The target was a DUF7344 domain-containing protein from Halomicroarcula laminariae, possibly a single domain of it: MTDQAIGYGPLFSVLAHPRRRALVVLLAIAPEGSLDLATAAHVLAVLEDGSGVSTKQVRNVRTSLKRSHQAPLQTADIVEYGTSRLERGPRFGAAVRAIAHAAEKPQTQQ

The starting design was a minibinder of 66 residues: MSEELKKAVKAVLKNFKNENKIEALERAIKYLEKKKGKLTKKEKKRLKFLKSVKESVKEIIEKGLN

Predicted starting complex, target first:
């Protein structure tokens, strides 16, 4: 028995991770629709750690973006990875809408 | 920024517990600004992007603290 909702399943599953959602939002802010990987890692580290960002933390995030997040984001067509740059993939708009829709849920708990 | 993007930024900010995001972004900006005249084209783009992110975060925090 095979689930036929493949296009929706990968999108929701991939976007369950907060770092991946943050990355999508950063790429949406980027004026040229692309973002250098080192810059993305730096800003993600800032958003996650807050008090000051060490070179080690930025490197750890950059490694994670390549080792943990690249395959899911590329397989779902949300983000395209180049050697040192990230680009919007064919399903990028759907990803942004999915993130925005989660914010509109009327049942959000405080 | 578009209404859809504002909602997405707000959703992302709610998931991070860092309360000093603006200060941390300002530190990164200040570091690059201290390198005046030494910035590569990539570093100039990074500085511009950091400022854009800071302004987006400020807009959401100032308007949408619900």
């Amino acid at each position: 028995m095979t689930d036929q909702a493949i296009g929706y399943g990968p999108l929701f599953s991939v976007l369950a991770h907060p770092r991946r959602r943050a990355l999508v939002v950063l790429l949406a802010i980027a004026p040229e629709g692309s973002l250098d990987l080192a810059t993305a890692a730096h800003v993600l580290a800032v958003l996650e750690d807050g008090s000051g960002v060490s070179t080690k933390q930025v490197r750890n995030v950059r490694t994670s973006l390549k080792r943990s997040h690249q395959a899911p984001l590329q397989t779902a067509d949300i983000v395209e990875y180049g050697t040192s740059r990230l680009e919007r993939g064919p399903r990028f708009g759907a990803a942004v809408r999915a993130i925005a829709h989660a914010a509109e849920k009327p049942q959000t708990q405080q | 920024m578009s209404e859809e993007l504002k909602k997405a930024v707000k959703a992302v900010l709610k998931n991070f517990k860092n309360e000093n995001k603006i200060e941390a972004l300002e530190r990164a900006i200040k570091y690059l600004e201290k390198k005046k005249g030494k910035l590569t084209k990539k570093e100039k783009k990074r500085l511009k992007f950091l400022k854009s992110v800071k302004e987006s975060v400020k807009e959401i925090i100032e308007k949408g603290l619900n």

The site was a largely helical surface. The binder's first helix lay along target Val25 and the stretch from Val96 to Glu104, the following loop and second helix met target Val46 to Gly50, and the third helix covered target Leu26 to Val43. All structures and outcomes below are model predictions, untested by experiment. Each step applied several swaps to the reference, the best design up to that point.

## Step 1: Helix 1 and the loop

The E4L/A8V/L13K/N18Q variant was predicted to bind far more weakly than the reference, here the starting design. Binder Glu4 had rested against target Val96 and Arg97, and binder Ala8 against target Ile99 and Ala100. Branched valine may have crowded the latter spot, but the variant could not be placed reliably, so its contacts offered no explanation.

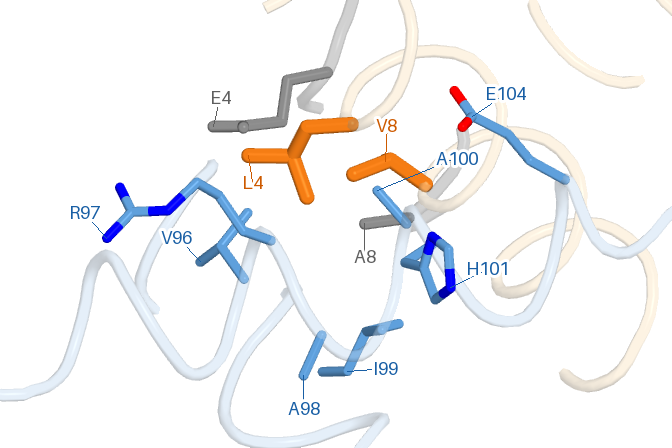
A8V and E4L laid onto the earlier pose near target Val96, Arg97, Ile99 and Ala100, with old side chains gray, new ones orange and target residues blue. Dashes in these pictures mark polar contacts in a single prediction; the text follows the consensus of the predictions, so the two can differ.

## Step 2: Larger side chains on helix 1

E4W/K7Y/A8L/N66S was flagged for a large predicted loss of affinity. Binder Tyr7 gave up the lysine's salt bridge to target Glu104, and Trp4 kept only target Val96. Binder Leu8 added target Val25 and Val96 to its neighbours, although its bulk may have hindered close seating of the helix. Ser66 made no lasting contact.

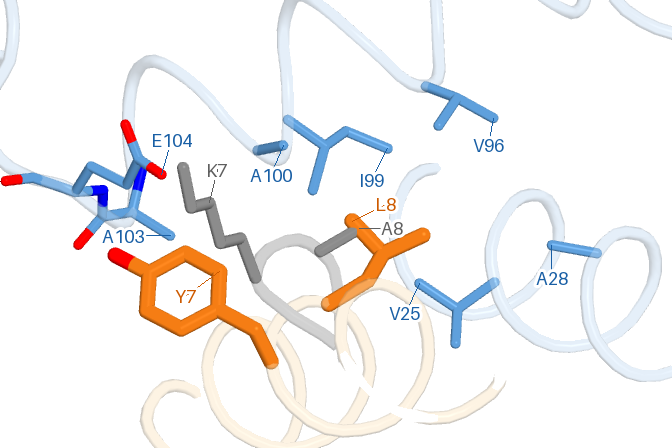
A8L and K7Y beside target Val25, Val96, Ile99, Ala100 and Glu104.

## Step 3: Smaller side chains on helix 1

Under E4D/L5V/V9A, the modelled interaction was essentially unaffected. Binder Val5 still met target Ala28, whereas Asp4 only grazed target Val96 and Arg97, and Ala9 nearly lost target Val25. New hydrogen bonds, from binder Arg27 to the target Gly50 backbone and from binder Arg46 to target His42, may have compensated. The reference stayed unchanged.

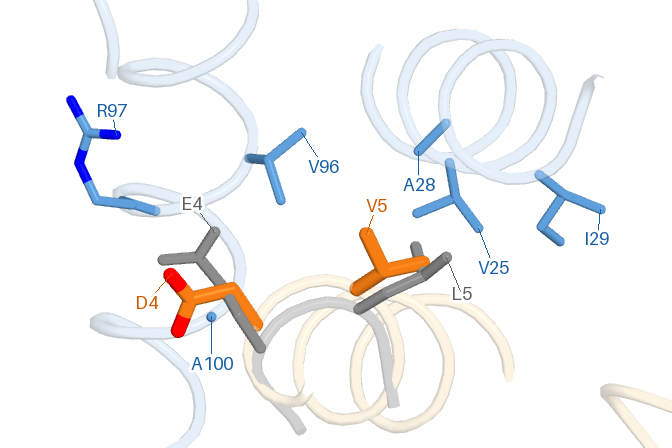
E4D and L5V near target Ala28, Val96 and Arg97.

## Step 4: Positions 16 and 42

For F16M/K42E, predicted binding was on par with the reference, which was retained. Binder Phe16 had spanned target Ala22, Leu47 and Glu48, while methionine kept only Leu47. Binder Glu42 brought a like charge near target Asp36. Neither change carried an evident cost, suggesting that a flexible hydrophobic chain could stand in for the ring.

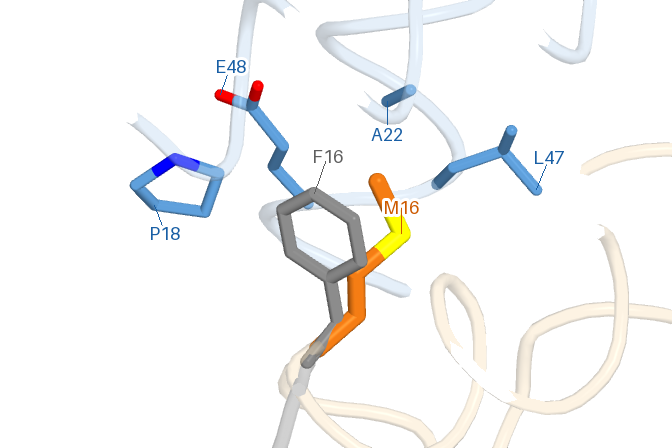
F16M among target Pro18, Ala22, Leu47 and Glu48.

## Step 5: Positions 4, 20 and 49

E4N/N20Y/F49P pointed to a large drop in computed affinity, and no dependable pose emerged. Binder Phe49 had occupied a mostly hydrophobic hollow formed by target Leu26, Ile29, Ala30, Leu35, Thr39 and Val43. Proline would remove that ring and probably distort helix 3, although the other swaps may also have contributed.

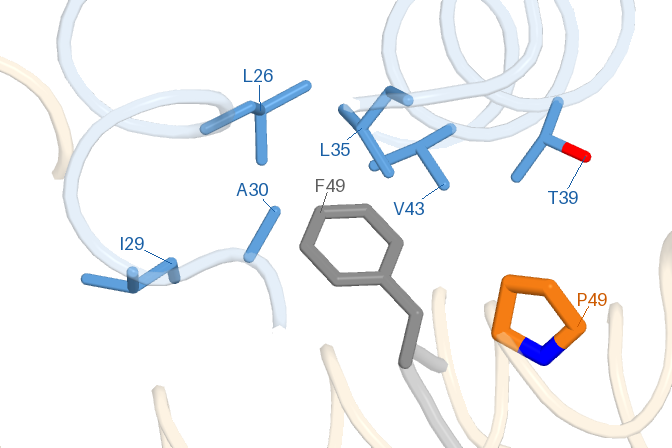
F49P with target Leu26, Ile29, Ala30, Leu35, Thr39 and Val43.

## Step 6: Helices 2 and 3

With A28T/R46K/F49M/V53I, the interaction was predicted to be strongly disfavoured. Binder Met49 reached target Pro31, Leu35 and Thr39 but left Leu26, Ile29, Ala30 and Val43. Binder Lys46 exchanged the arginine's bonds to target Asp36 and Thr39 for one to His42, which binder Thr28 also touched. Binder Ile53 lost target Leu26. Poorer filling of the hollow was a plausible cause.

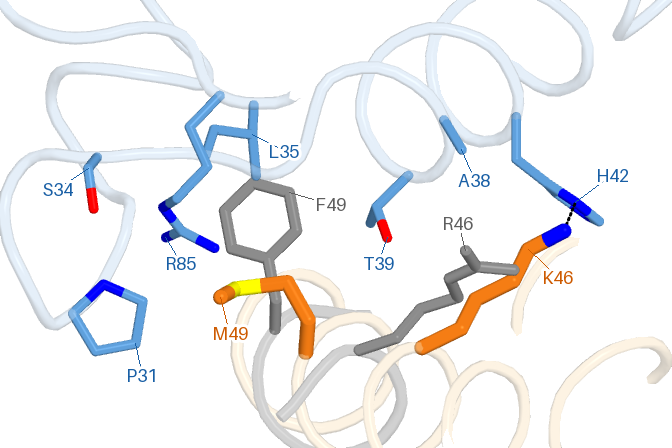
F49M and R46K near target Pro31, Leu35, Thr39 and His42.

## Step 7: Positions 5, 8 and 16

The L5M/A8S/F16E variant bound more weakly than the reference in the model. Binder Met5 gained target Val96, and Ser8 shifted from target Ala100 towards Val96, placing a hydroxyl among nonpolar groups. Binder Glu16 lost all the phenylalanine's contacts. Unlike methionine, an acid was probably ill suited to a greasy patch bordered by target Glu48.

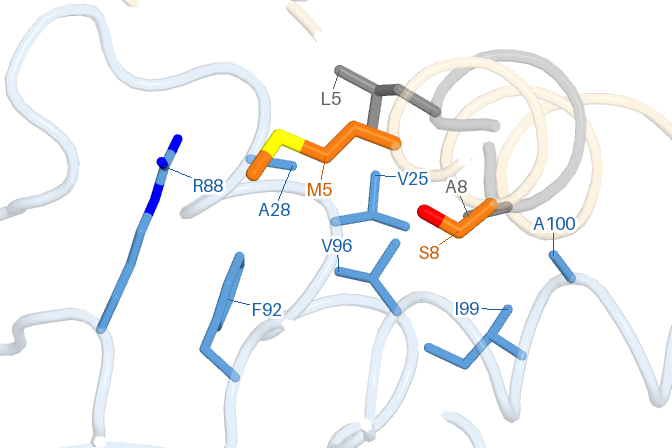
A8S and L5M near target Ala28, Val96, Ile99 and Ala100.

## Step 8: Two serines on helix 3

S52I/S56A registered a predicted gain in affinity and became the reference. Binder Ser52 had only brushed target Ile29, whereas isoleucine settled against target Pro31. Binder Ala56 loosened its contact with target Ile29, and binder Arg46 gained a hydrogen bond to target His42. Extra nonpolar burial may have helped, as may alanine's preference for helices; the two swaps were not separated.

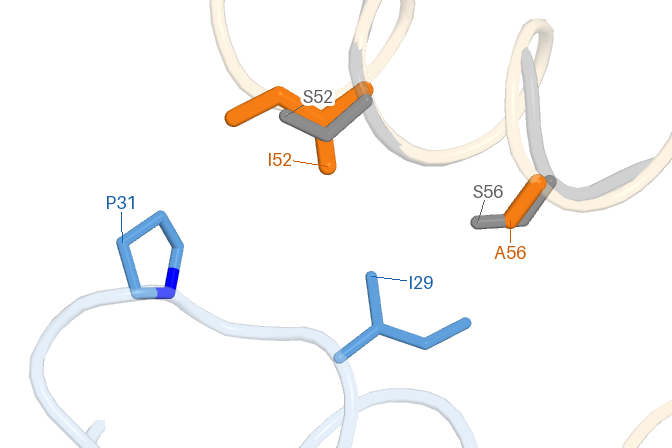
S52I and S56A beside target Ile29 and Pro31.

## Step 9: Positions 8 and 12

Under A8R/V12Y, the computed interaction was heavily disfavoured. Binder Arg8 left target Ile99 and brought positive charge close to target Arg97, while Tyr12 traded target Ala22 for Ile99. Binder Glu4 lost target Arg97 and binder Lys7 lost target Ala100, as though the larger side chains had displaced helix 1.

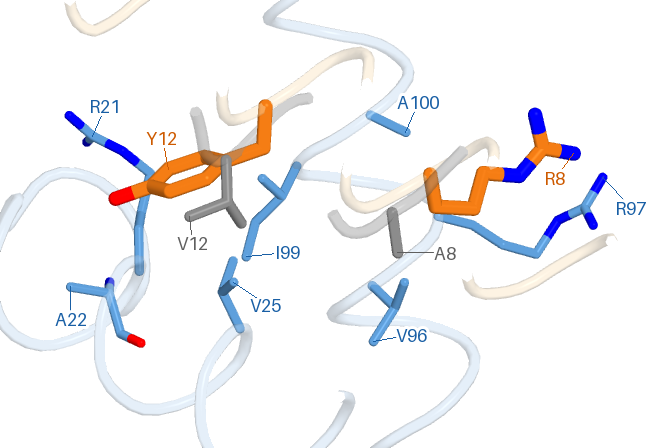
V12Y and A8R near target Arg21, Val25, Arg97 and Ile99, with the old binder laid onto the new pose.

## Step 10: Positions 8, 31 and 46

Binding of A8I/Y31G/R46S was predicted to be weaker than that of the reference. Binder Ile8, like leucine earlier, added target Val25 and Val96, but binder Lys7 again lost target Ala100. Binder Ser46 hydrogen-bonded to target Thr39 and no longer reached His42. Position 31 lay outside the interface, though glycine there could have destabilised helix 2.

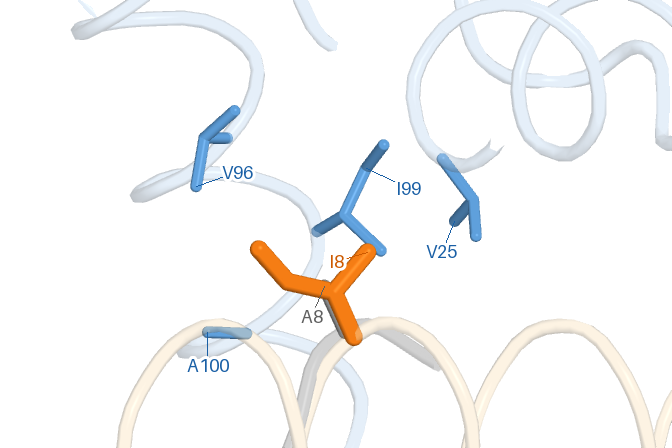
A8I among target Val25, Val96, Ile99 and Ala100.

## Step 11: Across the interface

A8S/F16W/A24M/I52E was marked by a loss of modelled affinity. Binder Trp16 spread over target Ala22, Val25, Leu26 and Leu47, and Met24 added target Leu47. However, binder Ser8 held only target Val96, and Glu52 set a charge against target Pro31. Binder Lys7, Leu25 and Arg46 also lost interactions, so local gains apparently failed to offset a poorer fit elsewhere.

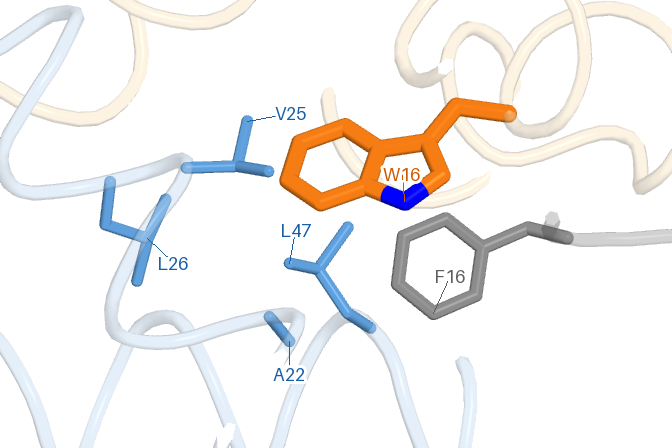
F16W with target Ala22, Val25, Leu26 and Leu47, the old binder laid onto the new pose.

## Step 12: Positions 18, 31 and 49

With N18L/Y31E/F49S, the interaction was expected to be far less favourable. Binder Ser49 hydrogen-bonded to target Thr39 but abandoned the rest of the hollow, and binder Leu50 and Val53 lost target Val43 and Leu26, respectively. Binder Leu18 lacked the asparagine's light contacts with target Val46 to Gly50, and Glu31 made none. The emptied hollow was the likeliest explanation.

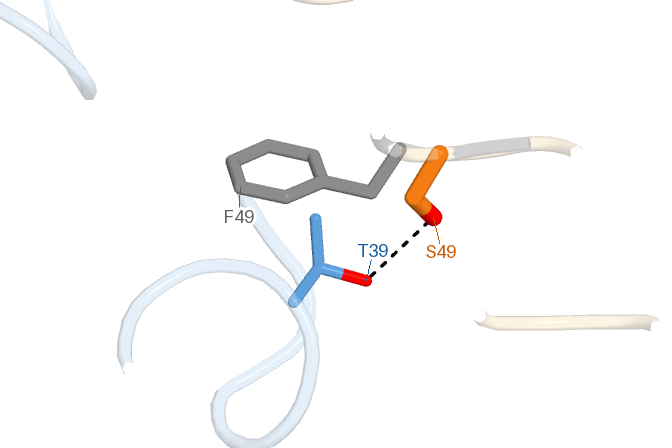
F49S beside target Thr39, with the old binder laid onto the new pose.

## Step 13: Positions 7, 15 and 63

The K7R/N15S/K63E variant was predicted to bind more strongly and replaced the reference. Binder Arg7 preserved the lysine's contact with target Ala100 and its salt bridge to Glu104. Binder Ser15, like the asparagine, skimmed target Pro18 and Arg21, and Glu63 stayed clear of the target. These unchanged contacts did not explain the gain.

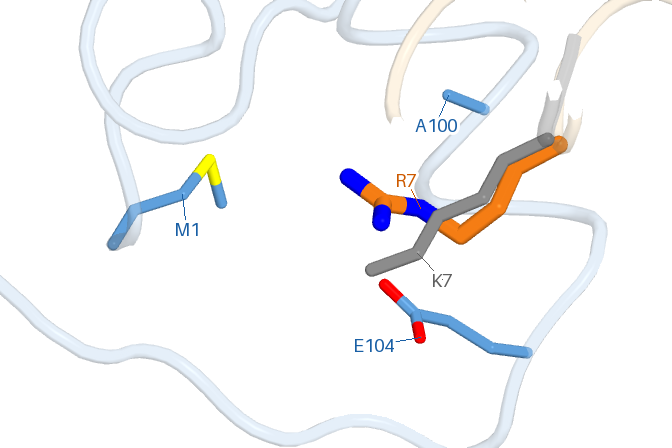
K7R near target Ala100 and Glu104.

## Step 14: Two prolines and two other swaps

E4Q/K17P/K21P/L39M signalled higher computed affinity and was carried forward. Binder Gln4 kept target Arg97, Pro17 and Pro21 lightly touched target Glu48 and Leu47, respectively, and Met39 made no contact. Binder Leu5 lost target Ala28, but the unchanged binder Asn18 now hydrogen-bonded to the backbone of target Val46 and Leu47. The flanking prolines may have stiffened the loop in a suitable shape.

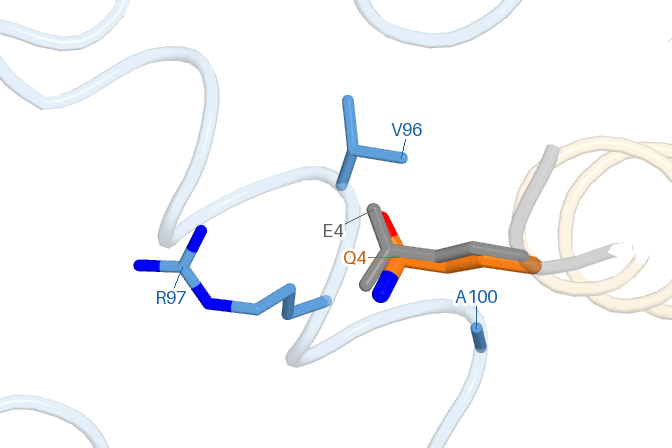
E4Q near target Val96, Arg97 and Ala100.

## Step 15: Positions 4 and 42

Under Q4E/K42Q, the predicted interaction was about the same, and the reference stood. Binder Glu4 added target Val96, Leu5 regained target Ala28, and Gln42 hydrogen-bonded to target Asp36. Since restoring glutamate had no apparent cost, E4Q probably contributed little to the preceding gain.

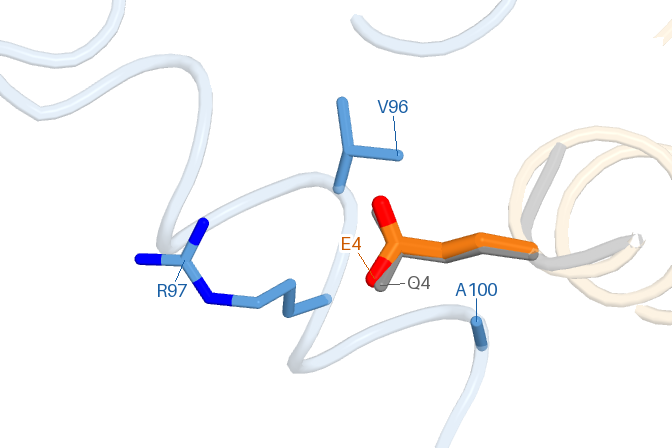
Q4E near target Val96, Arg97 and Ala100.

## Step 16: The loop and its neighbours

For A11W/F16W/N18E/A24H, modelled binding was far weaker than for the reference. Binder Trp11 reached target Arg21, Ile99 and Ala102, and His24 hydrogen-bonded to the target Gly50 backbone, but Trp16 lost target Pro18. Binder Glu18 forfeited both backbone hydrogen bonds and all steady contact. Its carboxylate could not donate as the amide could, and may have been repelled by target Glu48 and Asp49.

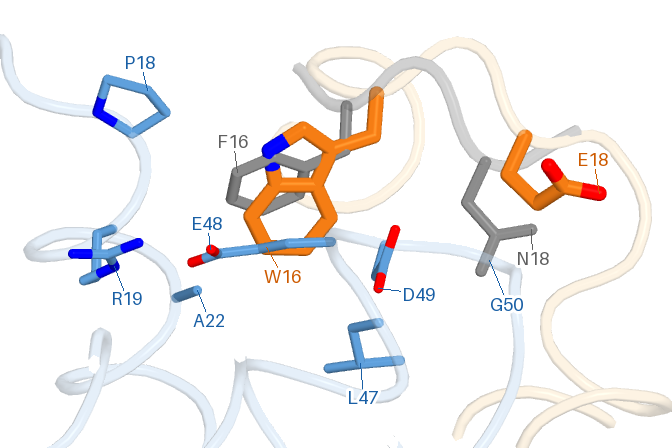
F16W and N18E near target Ala22, Leu47, Glu48 and Asp49.

## The resulting design and the target's preferences

The best design came from step 14 and combined S52I/S56A, K7R/N15S/K63E and E4Q/K17P/K21P/L39M. It was predicted to bind far better than the start, with a confidently modelled interface.

Its sequence was: MSEQLKRAVKAVLKSFPNENPIEALERAIKYLEKKKGKMTKKEKKRLKFLKIVKEAVKEIIEEGLN

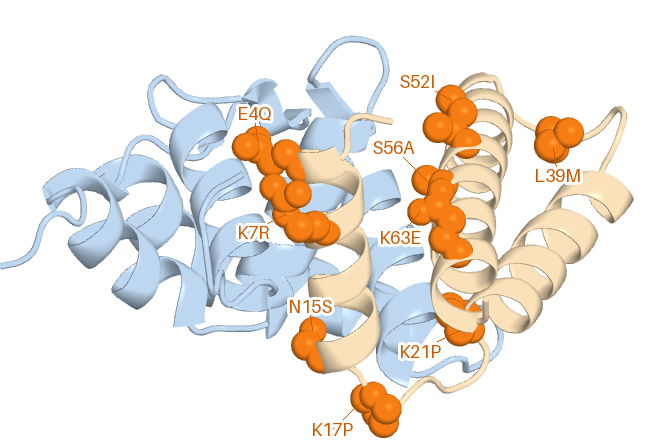
The whole final complex, with the target pale blue, the binder pale orange and side chains differing from the start as orange spheres.

Because swaps always came in groups, the preferences remained inferences. On binder helix 3, the predictions favoured Phe49 in the hollow between target Leu26 and Val43, supported by nonpolar Leu50 and Val53, with Ile52 against target Pro31 and Arg46 bonding to target Thr39 and His42. Every variant that replaced Phe49 fared far worse.

On binder helix 1, they favoured small Ala8 against target Ile99 and Ala100, compact Val12 against target Ala22 and Val25, and a positive residue at position 7 facing target Glu104. Glutamate, glutamine and aspartate were all tolerated at position 4. In the loop, they favoured phenylalanine at 16, with methionine tolerated, and Asn18 bonding to the target backbone, flanked by Pro17 and Pro21.

The predictions argued against larger or polar side chains at binder position 8, glutamate or tryptophan at 16, and replacing Asn18, Arg46 or Phe49. They also argued against adding bulk merely to make more contacts, which repeatedly accompanied weaker computed binding.